Researcher: The target is a DUF3793 domain-containing protein from Desulfosporosinus, possibly just one domain of it.

Target sequence: MPEQLYLNDIEHLEELVAWAMNAASQDKKLFLIESLAPLVLGKKPSVLLNVFFENPEEWETFKKLLFQHNALQIRVIRKLNGRLQVMFYHRHLLDSVLRQDPILAFLKALSYPETYSLDNYLCFLQQKIISLEFPDEIGVFLGYPLKDVLGFMGLLPLPYIRTQGWRIYGDEKLSNEIYESCRQARNTMKIIAQKIVLWPPK

Starting minibinder: MRRRFSIETEARIIASMLKILLKALEGSNSELTRKIREILEKFKEIRRSGDDEDSEEILEELKEALKEIWEEIEKARRRRR

This is the structural model for those sequences.
Amino acid sequence: MPEQLYLNDIEHLEELVAWAMNAASQDKKLFLIESLAPLVLGKKPSVLLNVFFENPEEWETFKKLLFQHNALQIRVIRKLNGRLQVMFYHRHLLDSVLRQDPILAFLKALSYPETYSLDNYLCFLQQKIISLEFPDEIGVFLGYPLKDVLGFMGLLPLPYIRTQGWRIYGDEKLSNEIYESCRQARNTMKIIAQKIVLWPPK
Amino acid sequence: MRRRFSIETEARIIASMLKILLKALEGSNSELTRKIREILEKFKEIRRSGDDEDSEEILEELKEALKEIWEEIEKARRRRR
Repeated sequence: MPEQLYLNDIEHLEELVAWAMNAASQDKKLFLIESLAPLVLGKKPSVLLNVFFENPEEWETFKKLLFQHNALQIRVIRKLNGRLQVMFYHRHLLDSVLRQDPILAFLKALSYPETYSLDNYLCFLQQKIISLEFPDEIGVFLGYPLKDVLGFMGLLPLPYIRTQGWRIYGDEKLSNEIYESCRQARNTMKIIAQKIVLWPPK
Repeated sequence: MRRRFSIETEARIIASMLKILLKALEGSNSELTRKIREILEKFKEIRRSGDDEDSEEILEELKEALKEIWEEIEKARRRRR
């Protein structure tokens, strides 16, 4: 598989942070970038966020910066109360997660389309989100371990351990690794923001 | 804690998962494969009869089978790390 050369994930995150620090409502935009940092750094397959941009041109500018990495994509789920509910995702990473046999089996058992494609599965998830019944299975799209999603739904009889980002069941090792990976990504974002305060770009 | 699904719905979800997961496990654990196939056949028979007490019993058997195949899959994942 040929891989295209893109901006370094760190450089991409740096550009997003720099944009947020020079924008109106800096705190809100920095929180947005912090929430996206695990996705941008390839540690999380998707993030679901409600976003609001007072100036529509800021939304378009943000999307242009985000799409400099051509694997990152969005799906606008709906608009409620002036806010956009948006799924941000890494096309290749999310596809690889959903194609894992146990995850695909689980989603098909929940009536997801028999023929898998990323777009079909995202469309089906979107319809469930809109339908007033929140899909508990969204956790696998967000990169939570399947065991924790199945445990939460009562389908896999594992003991509840604790809540740390999500409800953790059974063997903690994988859950701890995923949590720590995302924490390190958010910390990298914070370090970048500190550096920009000291050495602001022009 | 409230039940998210009826007993029948939970059983159908778990049975569907087991059928797919058996394909992934094929050839690596013949005893577990046989056990799960027997549970799936028992489930089909109970669905035809409609006995409520058998439905609760088979649901518990299906959940334990899912736990067993899950543990087998987790062992394989740990060896790759």

What is the site like?

Modeller: It is a largely hydrophobic surface of helices and loops, including target Phe106, Leu150, Leu155 and Leu156, with charged residues such as Asp136 nearby. Every structure and outcome here is a computational prediction, not a measurement.

Researcher: Each candidate edits the binder's parent sequence, the best so far. Are valine in place of Phe5 and arginine in place of Met17 harmful or helpful?

Modeller: Very harmful, the predictions say. Loop residue Phe5 rests on target Met153, and Met17, in the first helix, on target Phe106 and Leu150. The candidate has no reliable pose. Burying a charge may be costly, but neither edit is isolated.

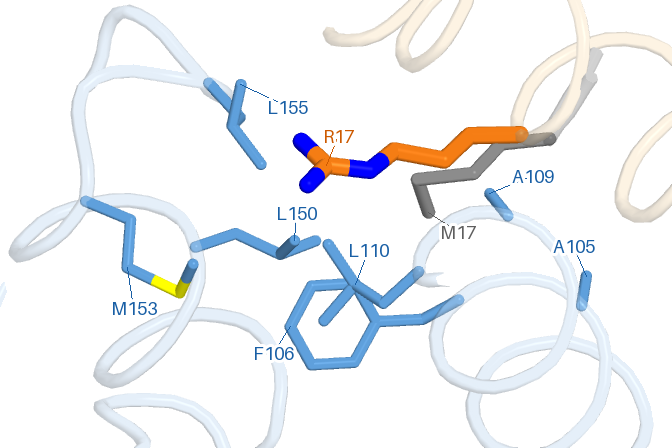
Arginine in place of Met17, overlaid on the parent's pose near target Phe106 and Leu150, with the old side chain gray, the new orange and target residues blue. In every panel, a dashed line is a polar contact in that particular model; the text counts only contacts that most of the models share.

Researcher: Is binding enhanced by lysine in place of Glu10?

Modeller: Yes, enhanced in the model, and it joins the parent sequence. Both side chains lie against target Leu155 from the first helix, so the contacts don't explain the gain.

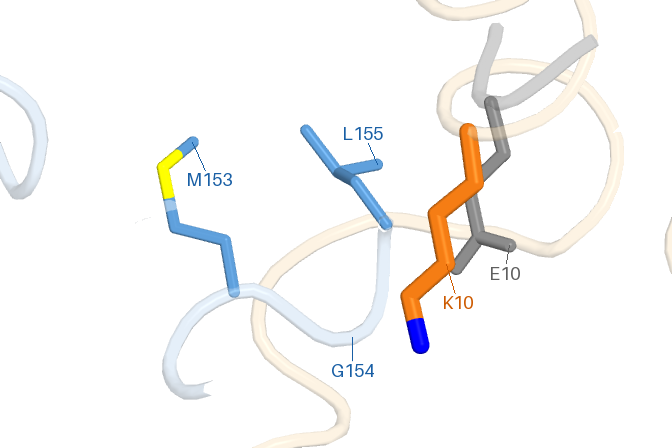
Lysine in place of Glu10, beside target Met153, Gly154 and Leu155.

Researcher: Would tryptophan in place of Phe5 and proline in place of Leu66 hurt binding?

Modeller: Yes, they're predicted to hurt badly. Their predecessors touch target Met153 and Leu156 respectively, and now no dependable pose emerges. Proline may disrupt the third helix, or tryptophan may be too bulky.

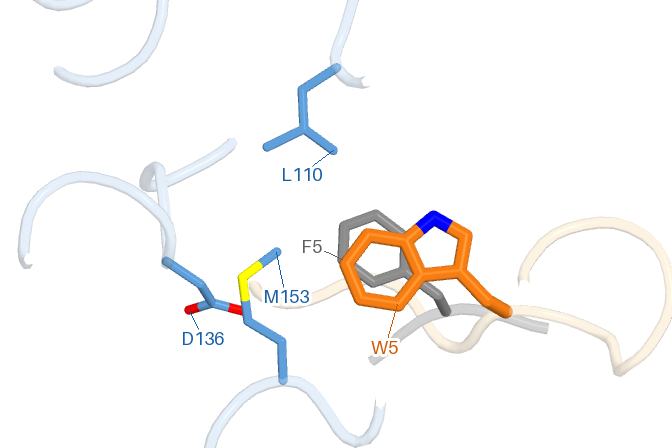
Tryptophan in place of Phe5, near target Leu110, Asp136 and Met153.

Researcher: Is the interaction likely to be reinforced by serine in place of Arg2 and arginine in place of Ser16?

Modeller: Yes, likely reinforced, and both carry forward. Unlike the unengaged Arg2, Ser2 hydrogen-bonds to target Asp136 and touches Phe152. Arg16 keeps the first helix's contact with target Ala109 and adds a salt bridge to Glu114. Either could be responsible.

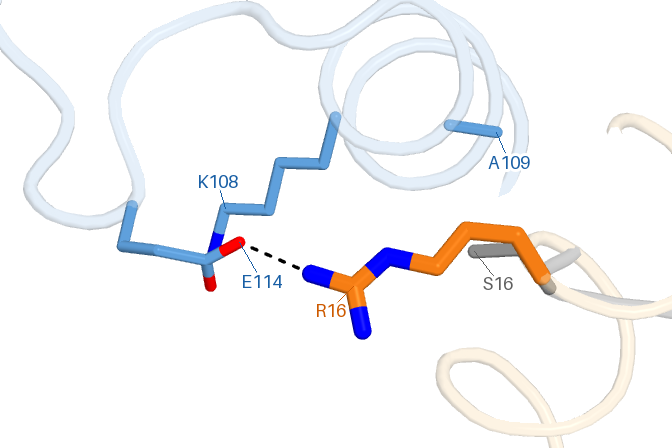
Arginine in place of Ser16, with target Lys108, Ala109 and Glu114.

Researcher: Is glycine in place of Met1 harmful or helpful?

Modeller: Neither, by prediction, so the parent stays. Met1 only grazes target Phe152 and Arg167, and glycine still grazes Phe152. Binder Ser2 loses its hydrogen bond without evident cost.

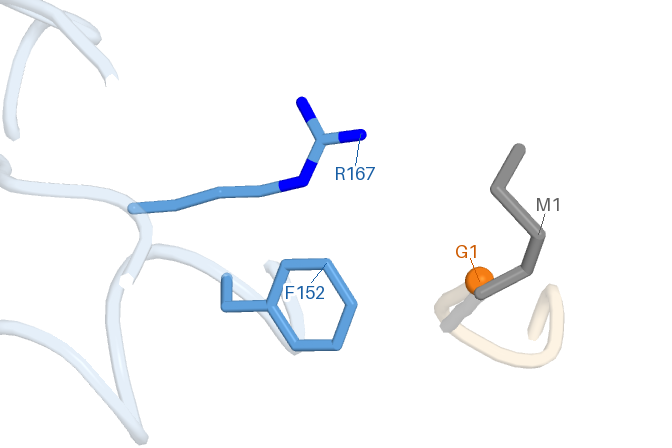
Glycine in place of Met1, near target Phe152 and Arg167.

Researcher: Is binding enhanced by tyrosine in place of Met17, glutamate in place of Leu21 and tryptophan in place of Leu66?

Modeller: No, predicted binding is greatly diminished. Tyr17 trades target Leu150 for Ala105, and Glu21 loosens the contact with target Asp101 and Ala105, perhaps through charge repulsion. Trp66 reaches more hydrophobic residues, but binder Trp70 loses target Leu150. Extra contacts don't guarantee a better fit.

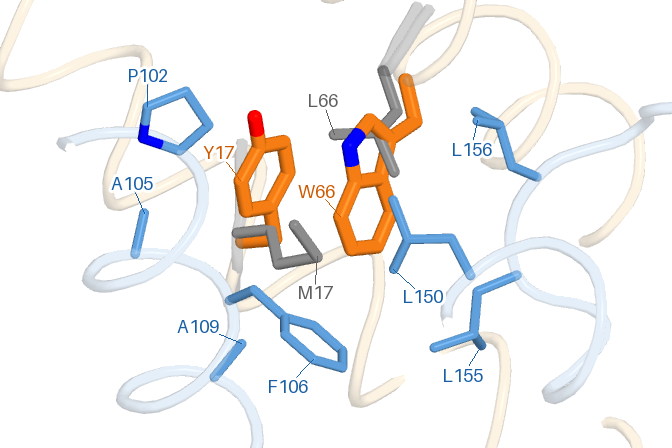
Tyrosine in place of Met17 and tryptophan in place of Leu66, around target Phe106, Leu150 and Leu156.

Researcher: Would valine in place of Met17 hurt?

Modeller: Yes, it's predicted to hurt severely. Valine keeps target Phe106 but loses Leu150. It is probably too short to span them, and its branching suits helices poorly.

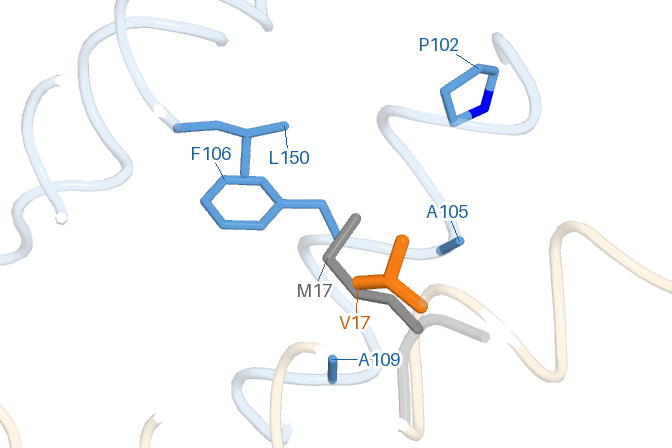
Valine in place of Met17, facing target Phe106 and Leu150.

Researcher: Is the interaction reinforced by arginine in place of Lys63?

Modeller: No, likely left as is, and so is the parent. From the third helix, either long, positive side chain hydrogen-bonds to the backbone of target Gly154 and leans on Pro157.

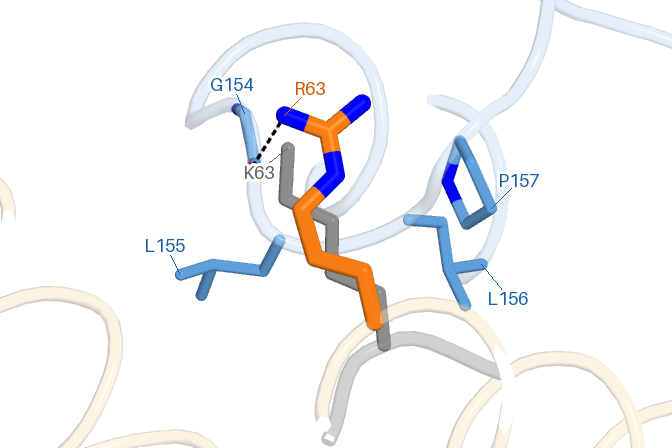
Arginine in place of Lys63, beside target Gly154 and Pro157.

Researcher: Are glutamine in place of Lys10, valine in place of Met17 and phenylalanine in place of Lys67 harmful or helpful?

Modeller: Strongly harmful, as modelled. Gln10 keeps target Leu155 but loses Gly154, and Val17 only brushes Ala105 and Phe106. Phe67 gains a hold on target Pro157 and Leu158, which doesn't rescue the candidate. Valine alone could account for the drop.

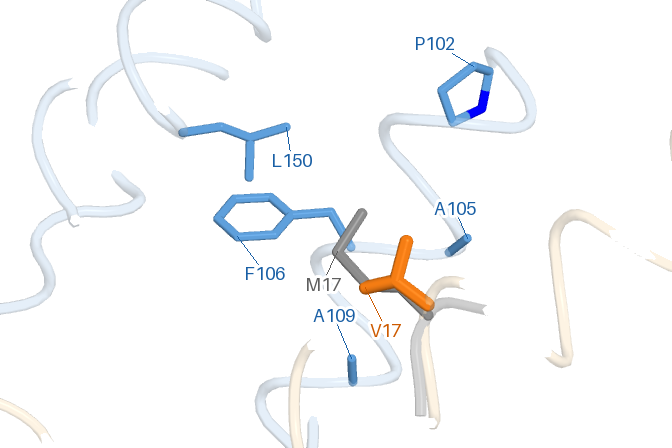
Valine in place of Met17, near target Ala105, Phe106 and Leu150.

Researcher: Is binding enhanced by aspartate in place of Ser2 and arginine in place of Leu66?

Modeller: No, sharply diminished in the prediction, with no trustworthy pose. Aspartate might repel target Asp136, serine's partner, while arginine brings charge to where leucine meets target Leu156.

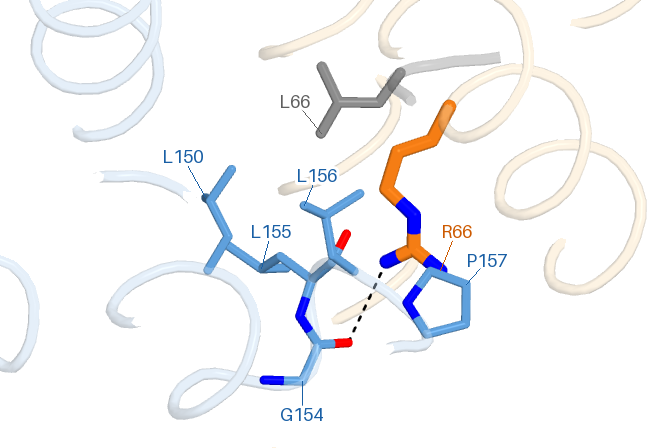
Arginine in place of Leu66, near target Leu150 and Leu156.

Researcher: Would glycine in place of Arg3, glutamate in place of Lys44 and arginine in place of Glu57 hurt?

Modeller: No, likely no real effect, and none is kept. These positions, in the opening loop, second helix and third helix, make no lasting target contact before or after.

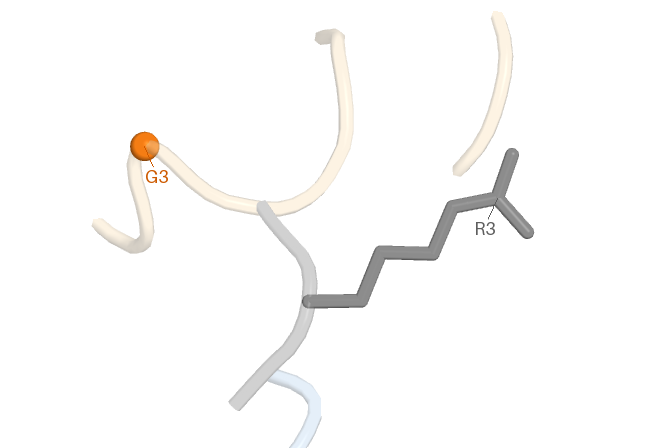
Glycine in place of Arg3, with no target residue close enough to draw.

Researcher: Is the interaction reinforced by tyrosine in place of Lys10, phenylalanine in place of Trp70 and serine in place of Ile73?

Modeller: No, likely undermined. Tyr10 adds a hydrogen bond to target Met153's backbone. But in the third helix, Phe70 exchanges target Lys147 for Pro102, and Ser73 lets go of Pro102. Reduced hydrophobic bulk there may outweigh the new bond.

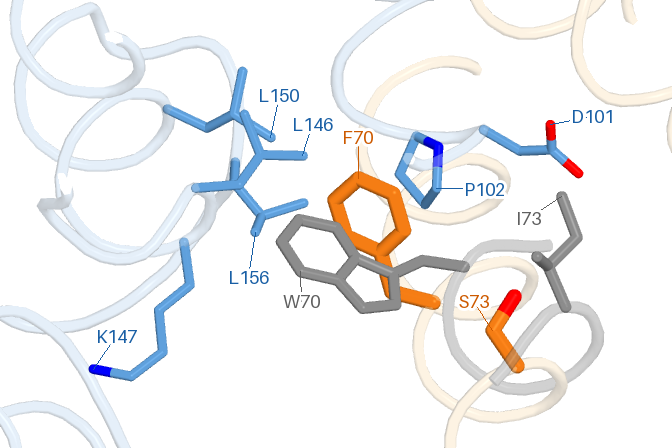
Phenylalanine in place of Trp70 and serine in place of Ile73, near target Pro102, Leu146 and Lys147.

Researcher: Are valine in place of Leu21 and tyrosine in place of Leu66 harmful or helpful?

Modeller: Harmful, according to the model. Tyr66 adds target Leu150 to Leu156, but the shorter Val21 loses target Asp101 and Ala105. Lost reach or a crowding ring could be to blame.

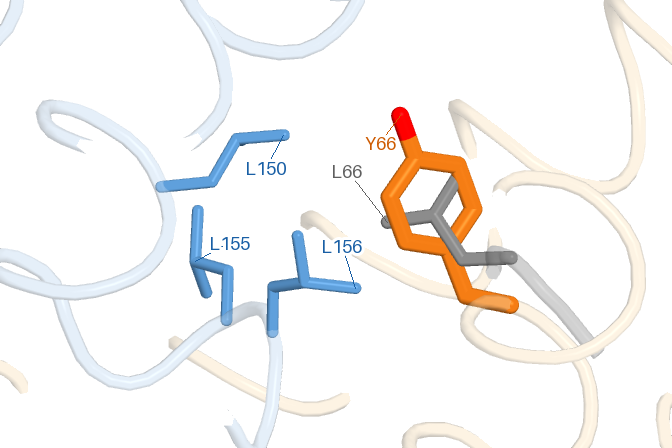
Tyrosine in place of Leu66, against target Leu150 and Leu156.

Researcher: Is binding enhanced by lysine in place of Arg4, phenylalanine in place of Met17 and valine in place of Ile39?

Modeller: Yes, predicted binding is enhanced, and all three enter the parent sequence. Arg4 has no stable contact by now, whereas Lys4 forms a salt bridge with target Asp136 and a hydrogen bond to Phe134's backbone. Phe17 keeps target Phe106 and Leu150 and adds Ala105 and Ala109, plausibly filling that hydrophobic patch better. Position 39 stays off the interface. No single edit can take the credit.

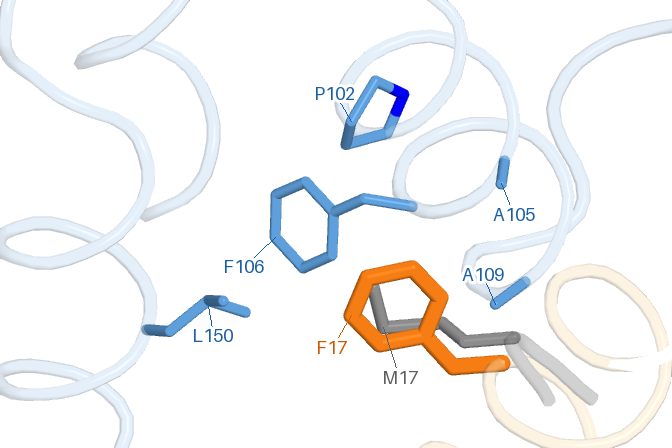
Phenylalanine in place of Met17, among target Ala105, Phe106, Ala109 and Leu150.

Researcher: Would glycine in place of Met1 and threonine in place of Ser6 hurt?

Modeller: No, little change is expected, so the parent stands. Only Met1's faint contacts with target Phe152, Arg167 and Tyr169 go, and loop position 6 stays unengaged.

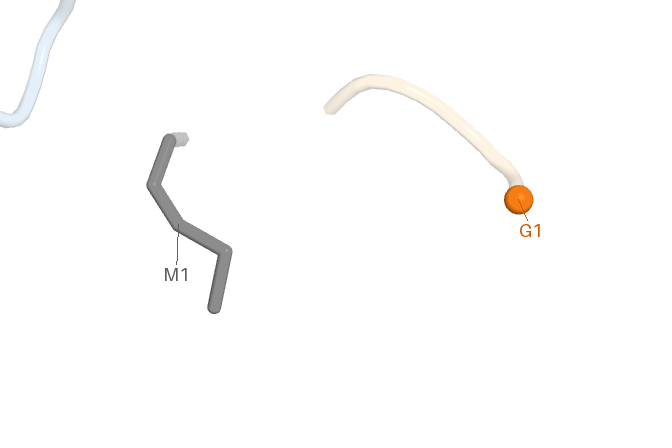
Glycine in place of Met1, with no target residue within drawing range.

Researcher: Is the interaction reinforced by asparagine in place of Ser2 and alanine in place of Leu21?

Modeller: No, likely undermined. Asn2 gives up serine's hydrogen bonds to target Asp136 and Phe152's backbone, perhaps for lack of room. Ala21 loses leucine's light touch on target Pro102 and Ala105. Either may matter.

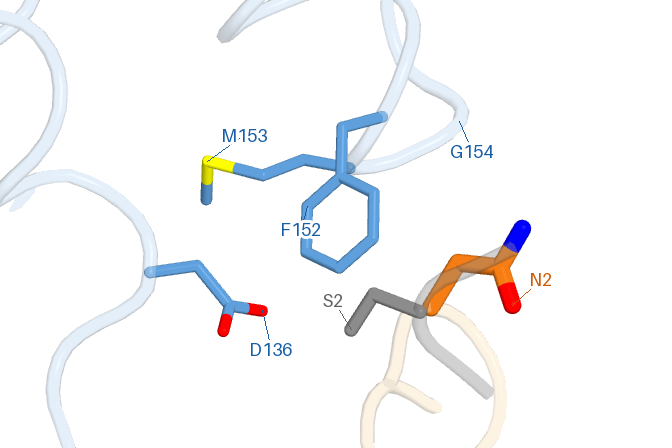
Asparagine in place of Ser2, near target Asp136 and Phe152.

Researcher: Is glycine in place of Asp54 harmful or helpful?

Modeller: Neither, computationally, and it isn't retained. This loop position has no settled target contact with either residue.

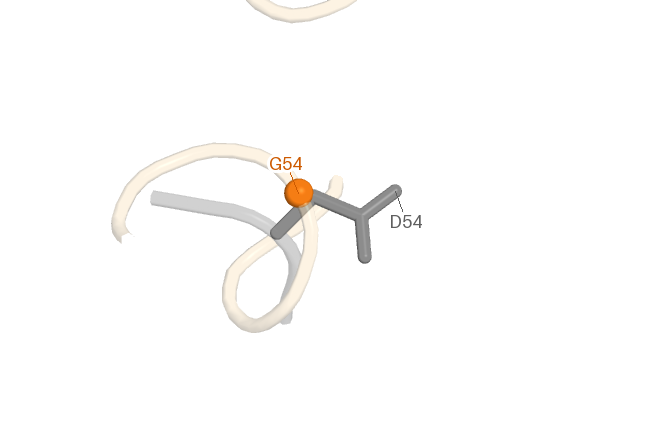
Glycine in place of Asp54, with no target residue near enough to show.

Researcher: Is binding enhanced by serine in place of Phe17?

Modeller: No, heavily diminished in the model. Serine loses target Leu150 and only skims Ala105, Phe106 and Ala109, probably leaving the hydrophobic patch unfilled.

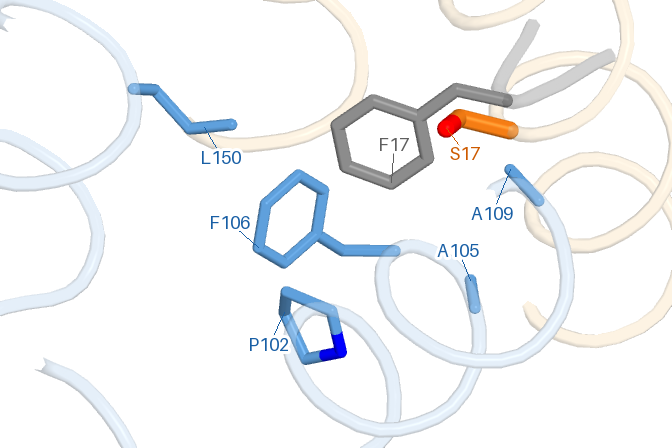
Serine in place of Phe17, facing target Ala105, Phe106, Ala109 and Leu150.

Researcher: Which design is best overall?

Modeller: The one carrying Ser2, Lys4, Lys10, Arg16, Phe17 and Val39. It is predicted to bind far better than the start, with a confidently modelled interface.

Final sequence: MSRKFSIETKARIIARFLKILLKALEGSNSELTRKIREVLEKFKEIRRSGDDEDSEEILEELKEALKEIWEEIEKARRRRR

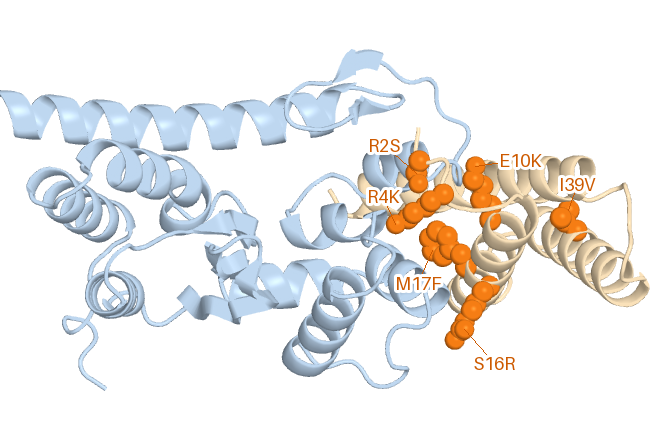
The final complex, with the target pale blue, the binder pale orange and changed side chains as orange spheres.

Researcher: What does this target want from a binder?

Modeller: The predictions favor a large hydrophobic side chain at binder position 17, spanning target Phe106 and Leu150. Around it, the best design sets Phe5 on target Met153, Lys10, Ile13 and Ile14 on Leu155, Ile20 on Ala105, Leu66 on Leu156, and Trp70 across Leu146, Lys147 and Leu150.

At the rim, they favor small, polar Ser2 and positive Lys4 by target Asp136, and lysine over glutamate at binder position 10. Arg16 stays too, though its salt bridge doesn't persist, and either lysine or arginine suits position 63.

Avoid small side chains at 17. Charge there, or replacing Phe5, Leu21, Leu66 or Trp70, also looks unfavorable, though that evidence comes only from combined edits.